The target is an NTP pyrophosphatase from Xanthomonadaceae, and the sequence shown may be one domain of it.

Target sequence: MINSRSSINELQEYVAATEKERNFADQSAIEKCLLLGEEVGELFKAVRRTSGLAVDPNSKATEVGSELADVLNYILAIANRYQIDLCAEFVAKERINSGRNWISNAAQ

Starting nanobody: QVQLVESGGGLVQAGGSLRLSCAASGSISNFLLLGWYRQAPGKQRELVAAIGMFGTIFYADSVKGRFTLSRDNAKNTVYLQMNSLKPEDTAVYYCNVGRLRDYWGQGTQVTVSS

Residue numbers simply count along each chain as shown. The structures here are computed, and so is every call on whether an edit helps or hurts binding; none of it has been confirmed by measurement.

We begin in the binder's second loop, CDR2, at position 54, where the first edit is F54Y. Against the target, F54Y makes for a worse binder, according to the prediction. The edit keeps the aromatic ring and adds a hydroxyl, so it is a small change in shape and a larger one in polarity. The trouble is that neither the starting design nor this one settles into a reliable modelled pose. There are no contacts to reason from, so the result stays unexplained. The starting sequence remains the parent, which is my word for the best design so far.

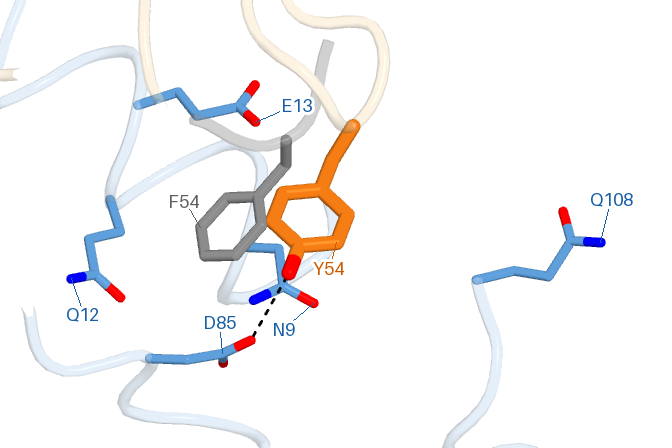
Close-up of F54Y, with the old side chain in gray, the new one in orange and target residues N9, Q12, E13, D85 and Q108 in blue. Throughout, dashed lines are the polar contacts of just the one model drawn; the text counts only contacts that most of the models share.

Next we move to the third loop, CDR3, for G98D. Now, when it comes to G98D, binding to the target gets much better, at least as modelled. Glycine has no side chain to offer, and with it the parent has no dependable pose. In the new design, D98 packs against the target's K20, a lysine on a helix, and forms a salt bridge with it. A negative side chain meeting a positive one is a sensible reason for the gain. G98D is carried forward, and this design is the new parent.

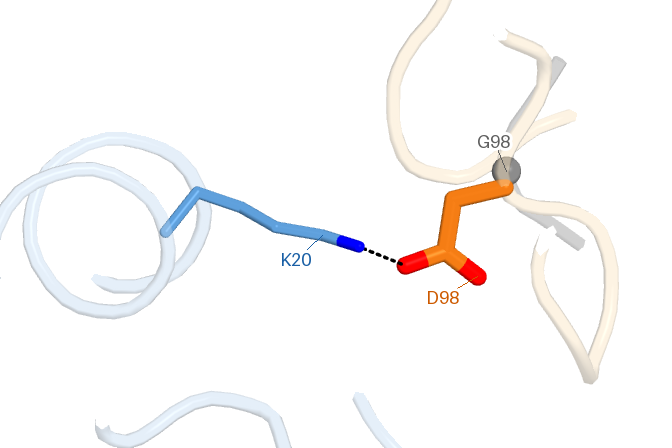
Close-up of G98D, with target residue K20 drawn.

In the first loop, CDR1, the edit is L33S. L33S likely makes the binder, relative to the parent, a far looser one. In the parent, L33 lies against the target's A16, A17 and K20, a mostly nonpolar stretch of helix. Serine is smaller and polar, and with it the model no longer finds a trustworthy pose. The likely reason is that serine can't replace the greasy surface leucine brings to those alanines. The edit is dropped and L33 stays.

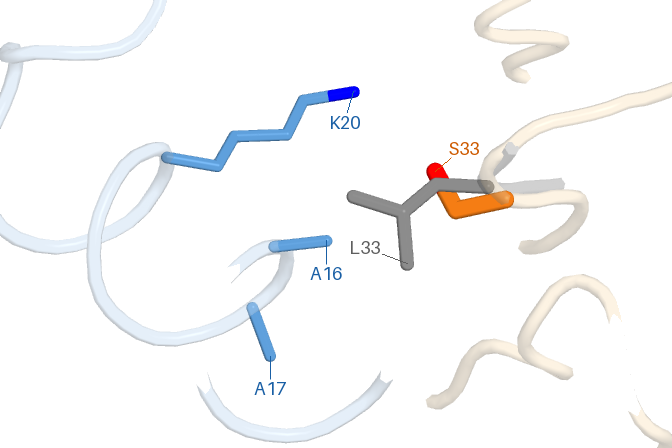
Close-up of L33S, with target residues A16, A17 and K20 drawn.

Back in CDR2, near the end of the loop, we try F58M. The effect of F58M on target engagement, as predicted: improved relative to the parent. F58 packs on the target's E13, Y14 and A17. M58 keeps E13 and A17, gives up Y14 and picks up M1. Nearby, the binder's Y37 now hydrogen-bonds to the backbone of A17 and packs on K20 and E21, while L33 loses A16 and L100 loses Y82. Methionine is nonpolar too, so it plausibly preserves the greasy contact, and the new Y37 contacts may help. F58M joins G98D in the parent.

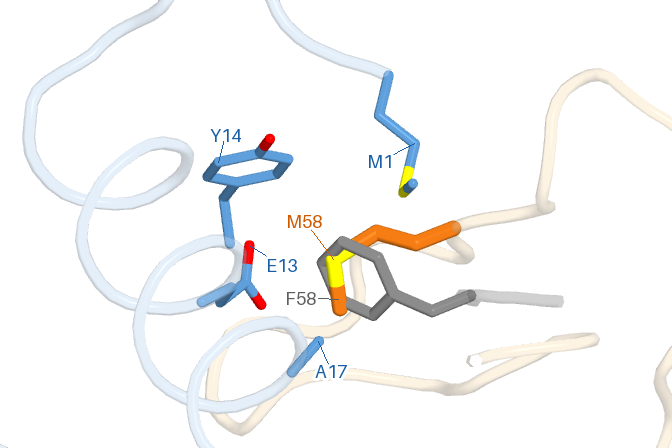
Close-up of F58M, with target residues M1, E13, Y14 and A17 drawn.

Now CDR1 again, with N30R. Here is the call for N30R: predicted binding is down. In the parent, N30 uses its own backbone, not its side chain, to hydrogen-bond to Q83, in a loop of the target. R30 has no lasting contact with the target at all. The backbone of L100 also loses its hydrogen bond to Q83, though L33 regains A16. So arginine brings length and positive charge but finds no partner for either, which may be why the design suffers. N30 stays.

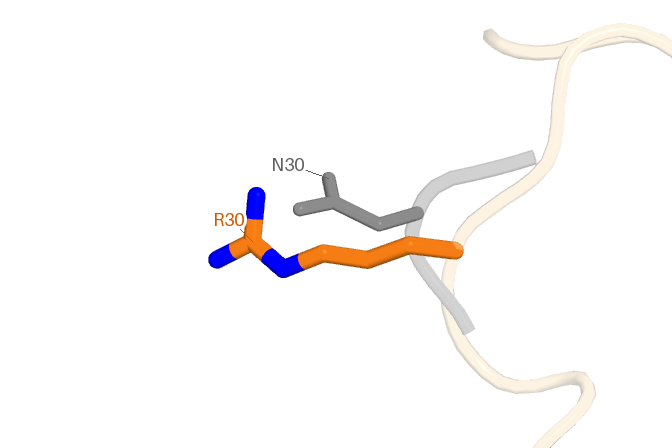
Close-up of N30R, where no target residue is close enough to be drawn.

Over in CDR3, the edit is L100Y. Against the target, L100Y makes for an essentially unchanged binder in the model. The backbone of residue 100 hydrogen-bonds to the target's Q83 before and after, and the tyrosine side chain also packs on Q83. Meanwhile, the backbone hydrogen bond from M53 to E13 disappears. My guess is that the small gain and the small loss roughly cancel. With no improvement to carry forward, the parent keeps L100.

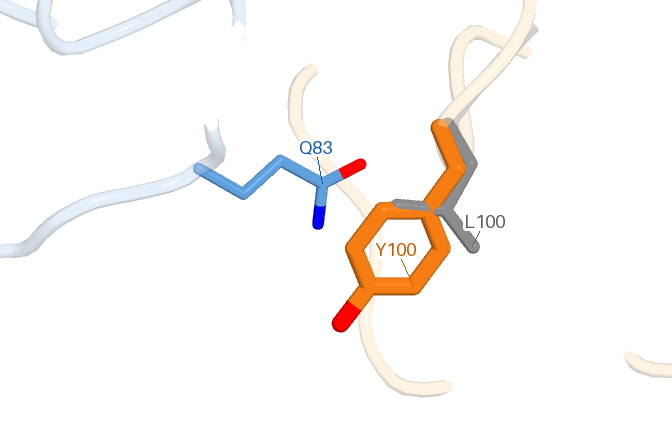
Close-up of L100Y, with target residue Q83 drawn.

Position 52, in CDR2, is a glycine that only just reaches the target's E13, and the edit is G52E. Now, when it comes to G52E, binding to the target gets much worse, on the computed ranking. The light touch on E13 is gone, and so is any dependable pose. Going from no side chain to a long one is a big change in size, and the likeliest reading is that there's no room for it here. The parent keeps its glycine.

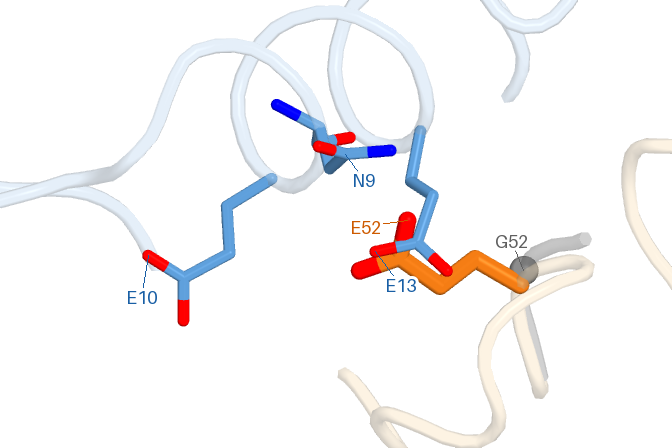
Close-up of G52E laid onto the earlier design's pose, with target residues N9, E10 and E13 drawn.

Position 98 returns, this time as D98Y. D98Y likely makes the binder, relative to the parent, a much looser one. The aspartate has both packing and a salt bridge with K20. The tyrosine still packs on K20 and adds A25, but the salt bridge is gone. Y37 and N96 each gain a hydrogen bond to K20, and L100 gains packing on R81, while L32 loses A16 and Q83 and L33 loses K20. The inference is that an aromatic ring doesn't make up for the missing negative charge. D98 stays.

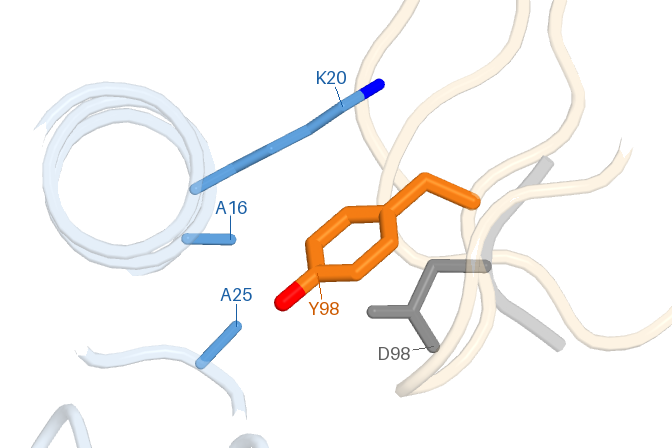
Close-up of D98Y, with target residues A16, K20 and A25 drawn.

One step along CDR3 we have R99H. The effect of R99H on target engagement is predicted to be comparable to the parent. R99 is only at the edge of contact with the target's Q83, whereas H99 forms a hydrogen bond to it. At the same time, N30 loses its own backbone hydrogen bond to that same glutamine. One polar contact with Q83 seems to be traded for another, which would fit a flat result. R99 remains in the parent.

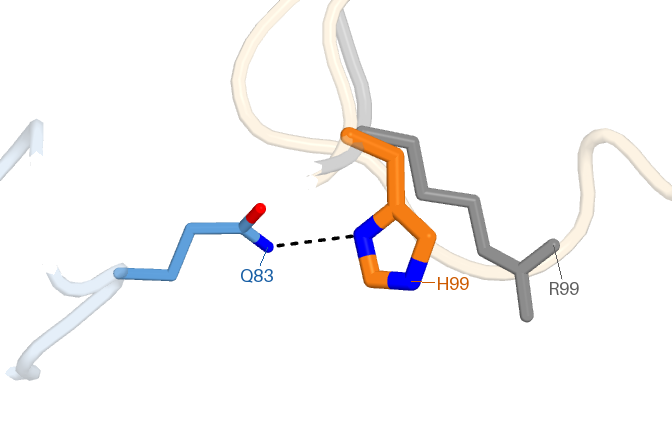
Close-up of R99H, with target residue Q83 drawn.

Now F54Y again, but on the current parent, which has a usable pose. Here is the call for F54Y: predicted binding is down. F54 packs on N9, Q12, E13 and D85 of the target, and its backbone hydrogen-bonds to E13. Y54 keeps most of that and gains a hydrogen bond to D85, but loses Q12. Around it, M53 loses Q83, and G55 and T56 lose their backbone hydrogen bonds to E13. The added polar group probably doesn't repay those losses. F54 stays.

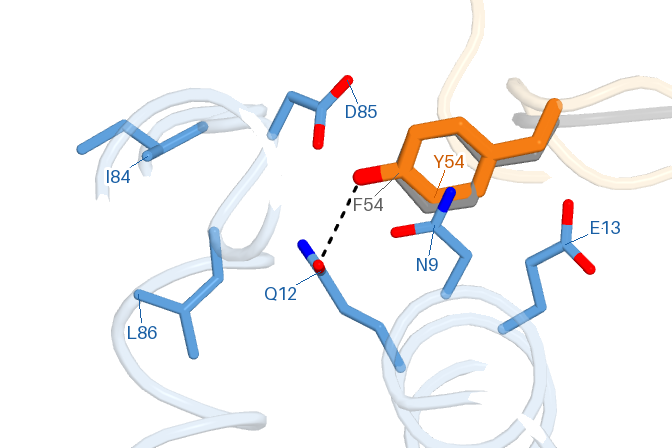
Close-up of F54Y on the current parent, with target residues N9, Q12, E13, I84, D85 and L86 drawn.

In CDR1, at position 31, the edit is F31A. Against the target, F31A makes for a better binder, again as a prediction. This trims a large aromatic side chain down to a single methyl group. Before and after, residue 31 has only the faintest contact with the target's Q83, and L100 even loses its backbone hydrogen bond to Q83. So the listed contacts don't explain the gain, and I'd leave it there. F31A is carried forward, alongside G98D and F58M.

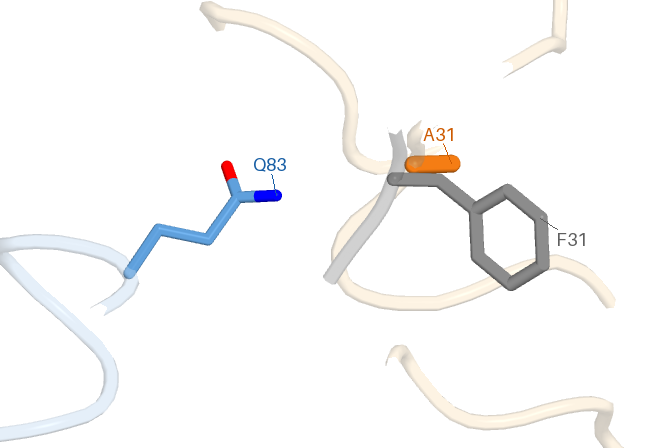
Close-up of F31A, with target residue Q83 drawn.

Position 52 comes up once more, with G52L. Now, when it comes to G52L, binding to the target gets far worse in the prediction. L52 does pack on E13, where glycine has only a glancing touch, and N96 and L100 pick up contacts with K20 and Q83. But L33 loses A17, and Y37 loses both its hydrogen bond to the backbone of A17 and its packing on E21. The new side chain probably takes up space that the neighboring contacts need. Glycine stays.

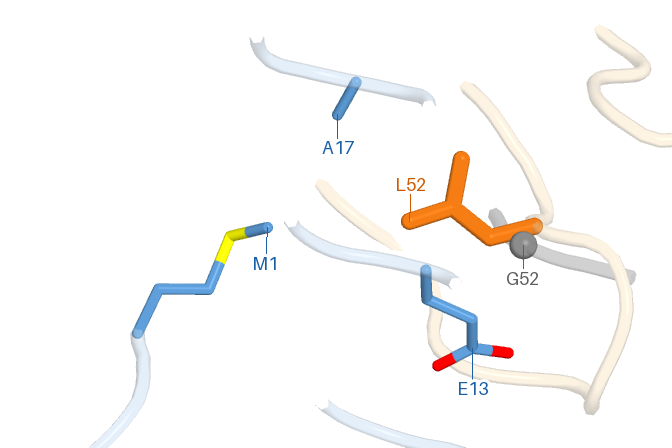
Close-up of G52L, with target residues M1, E13 and A17 drawn.

Back to position 100, with L100Q. L100Q likely makes the binder, relative to the parent, neither tighter nor looser. In this parent, L100 has no lasting contact with the target, and Q100 only grazes Q83. Swapping a greasy side chain for a polar one would matter if the side chain were buried against the target, but here it seems to have little to do. The parent keeps L100.

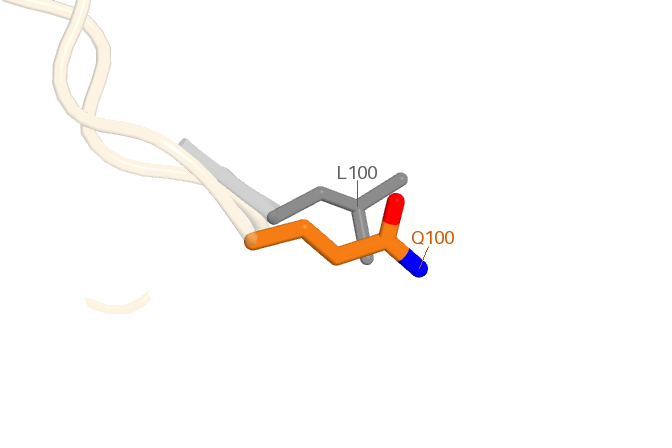
Close-up of L100Q, where no target residue is close enough to be drawn.

The next edit is G52Q. The effect of G52Q on target engagement, by prediction: strongly reduced relative to the parent. Glycine's slight touch on E13 vanishes, and the model again has no pose worth trusting. Now we can compare three replacements here: one negative, one greasy, and one polar but uncharged. All three are predicted to do great harm, and what they share is size. That points to a lack of room rather than the wrong charge. G52 stays.

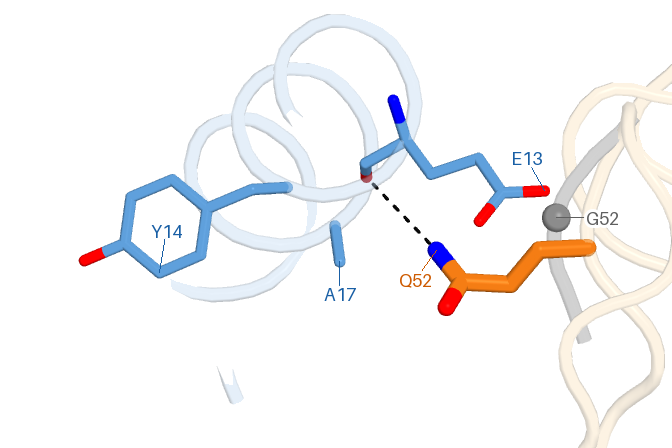
Close-up of G52Q, with target residues E13, Y14 and A17 drawn.

At position 54 we now take the ring away altogether, with F54S. Here is the call for F54S: predicted binding is down. S54 keeps the backbone hydrogen bond to E13 and adds one from its side chain, but the packing on N9, Q12, E13 and D85 is gone. M53 shifts from Q83 to E13 and D85, L33 gains A16, N30 loses its backbone hydrogen bond to Q83, and L32 loses its packing there. Serine is probably just too small to cover what phenylalanine covers. F54 stays.

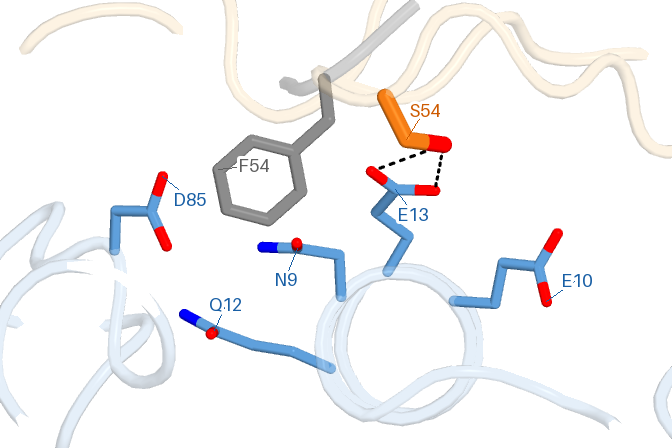
Close-up of F54S, with target residues N9, E10, Q12, E13 and D85 drawn.

Position 33 also returns, as L33V. Against the target, L33V makes for a binder that is modelled as about the same. Leucine packs on A17 and K20; valine packs on A16 and K20. Y37 loses its packing on E21, yet the overall call doesn't move. Valine is a little smaller but still nonpolar, which likely suits this patch of helix well enough. The parent keeps L33.

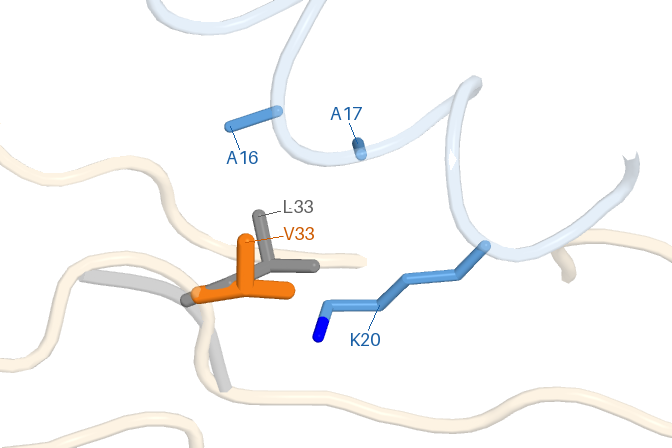
Close-up of L33V, with target residues A16, A17 and K20 drawn.

Now a positive charge at position 54, with F54K. When it comes to F54K, binding to the target is expected to get much worse. K54 forms a salt bridge with D85, packs on it, and keeps the backbone hydrogen bond to E13. But the packing on N9, Q12 and E13 is lost, as are the backbone hydrogen bonds from N30 to Q83 and from G55 and T56 to E13. D61 gains one to the backbone of M1. A single charge pair apparently can't replace the broad nonpolar contact. F54 stays.

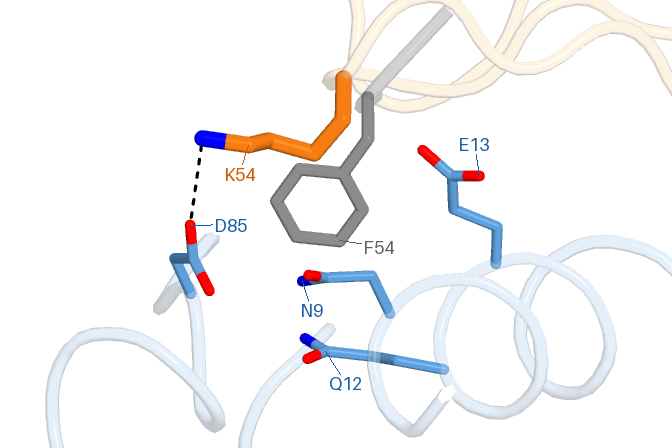
Close-up of F54K, with target residues N9, Q12, E13 and D85 drawn.

At the far end of CDR3, the edit is D102R. D102R likely makes the binder, relative to the parent, a far looser one. D102 forms a salt bridge with the target's K20, although it also sits near D26, which carries the same negative charge. R102 reverses the arrangement: it pairs with D26 and packs on A25, but gives up K20, and N96 loses its packing on K20 too. The bond to K20 seems to be worth more than the one to D26. D102 stays.

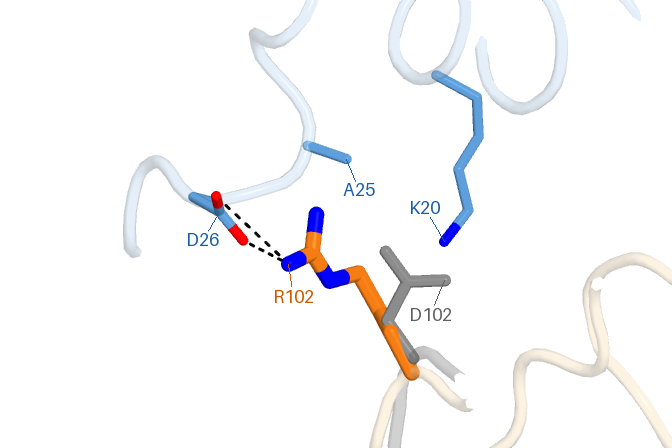
Close-up of D102R, with target residues K20, A25 and D26 drawn.

So the best design overall is the start plus G98D, F58M and F31A. It is predicted to bind far better than the start, with moderate confidence in the modelled interface.

Best design: QVQLVESGGGLVQAGGSLRLSCAASGSISNALLLGWYRQAPGKQRELVAAIGMFGTIMYADSVKGRFTLSRDNAKNTVYLQMNSLKPEDTAVYYCNVDRLRDYWGQGTQVTVSS

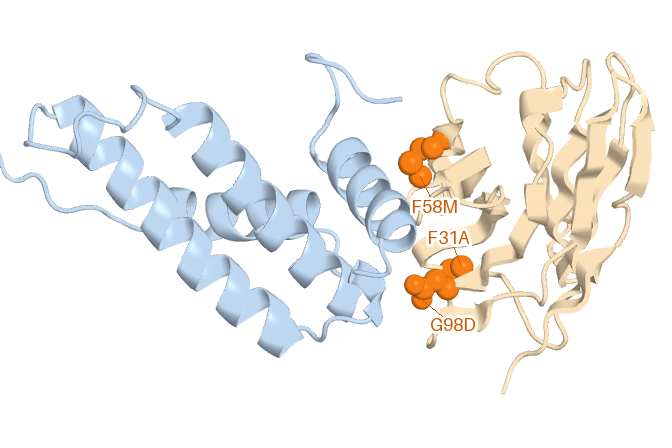
The whole final complex, with the target in pale blue, the binder in pale orange, and the side chains that differ from the start as orange spheres.

What does this target want from a binder? Above all, the predictions favor negative charge facing K20. Aspartate at 98 does far better than glycine or tyrosine, and aspartate at 102 does far better than arginine. Next to that, the helix around A16 and A17 favors a nonpolar side chain at 33: leucine and valine come out about level, and serine fails badly.

In CDR2, position 54 favors phenylalanine, whose ring covers N9, Q12, E13 and D85. Tyrosine, serine and lysine all lose ground, even when they gain a polar bond. Position 58 favors methionine over phenylalanine, against M1, E13 and A17. Position 52 favors glycine, and the advice is to avoid putting any larger side chain there.

Other positions ask for less, or tell us less. Residues 99 and 100 tolerate the changes tried, so they look like places to adjust other properties. At 30, asparagine is favored over arginine. At 31, alanine is favored over phenylalanine, for reasons the contacts don't show. And Y37, R45, L47, T56 and W104 all touch the target in the final model, but none of them was varied, so how much each one matters remains open.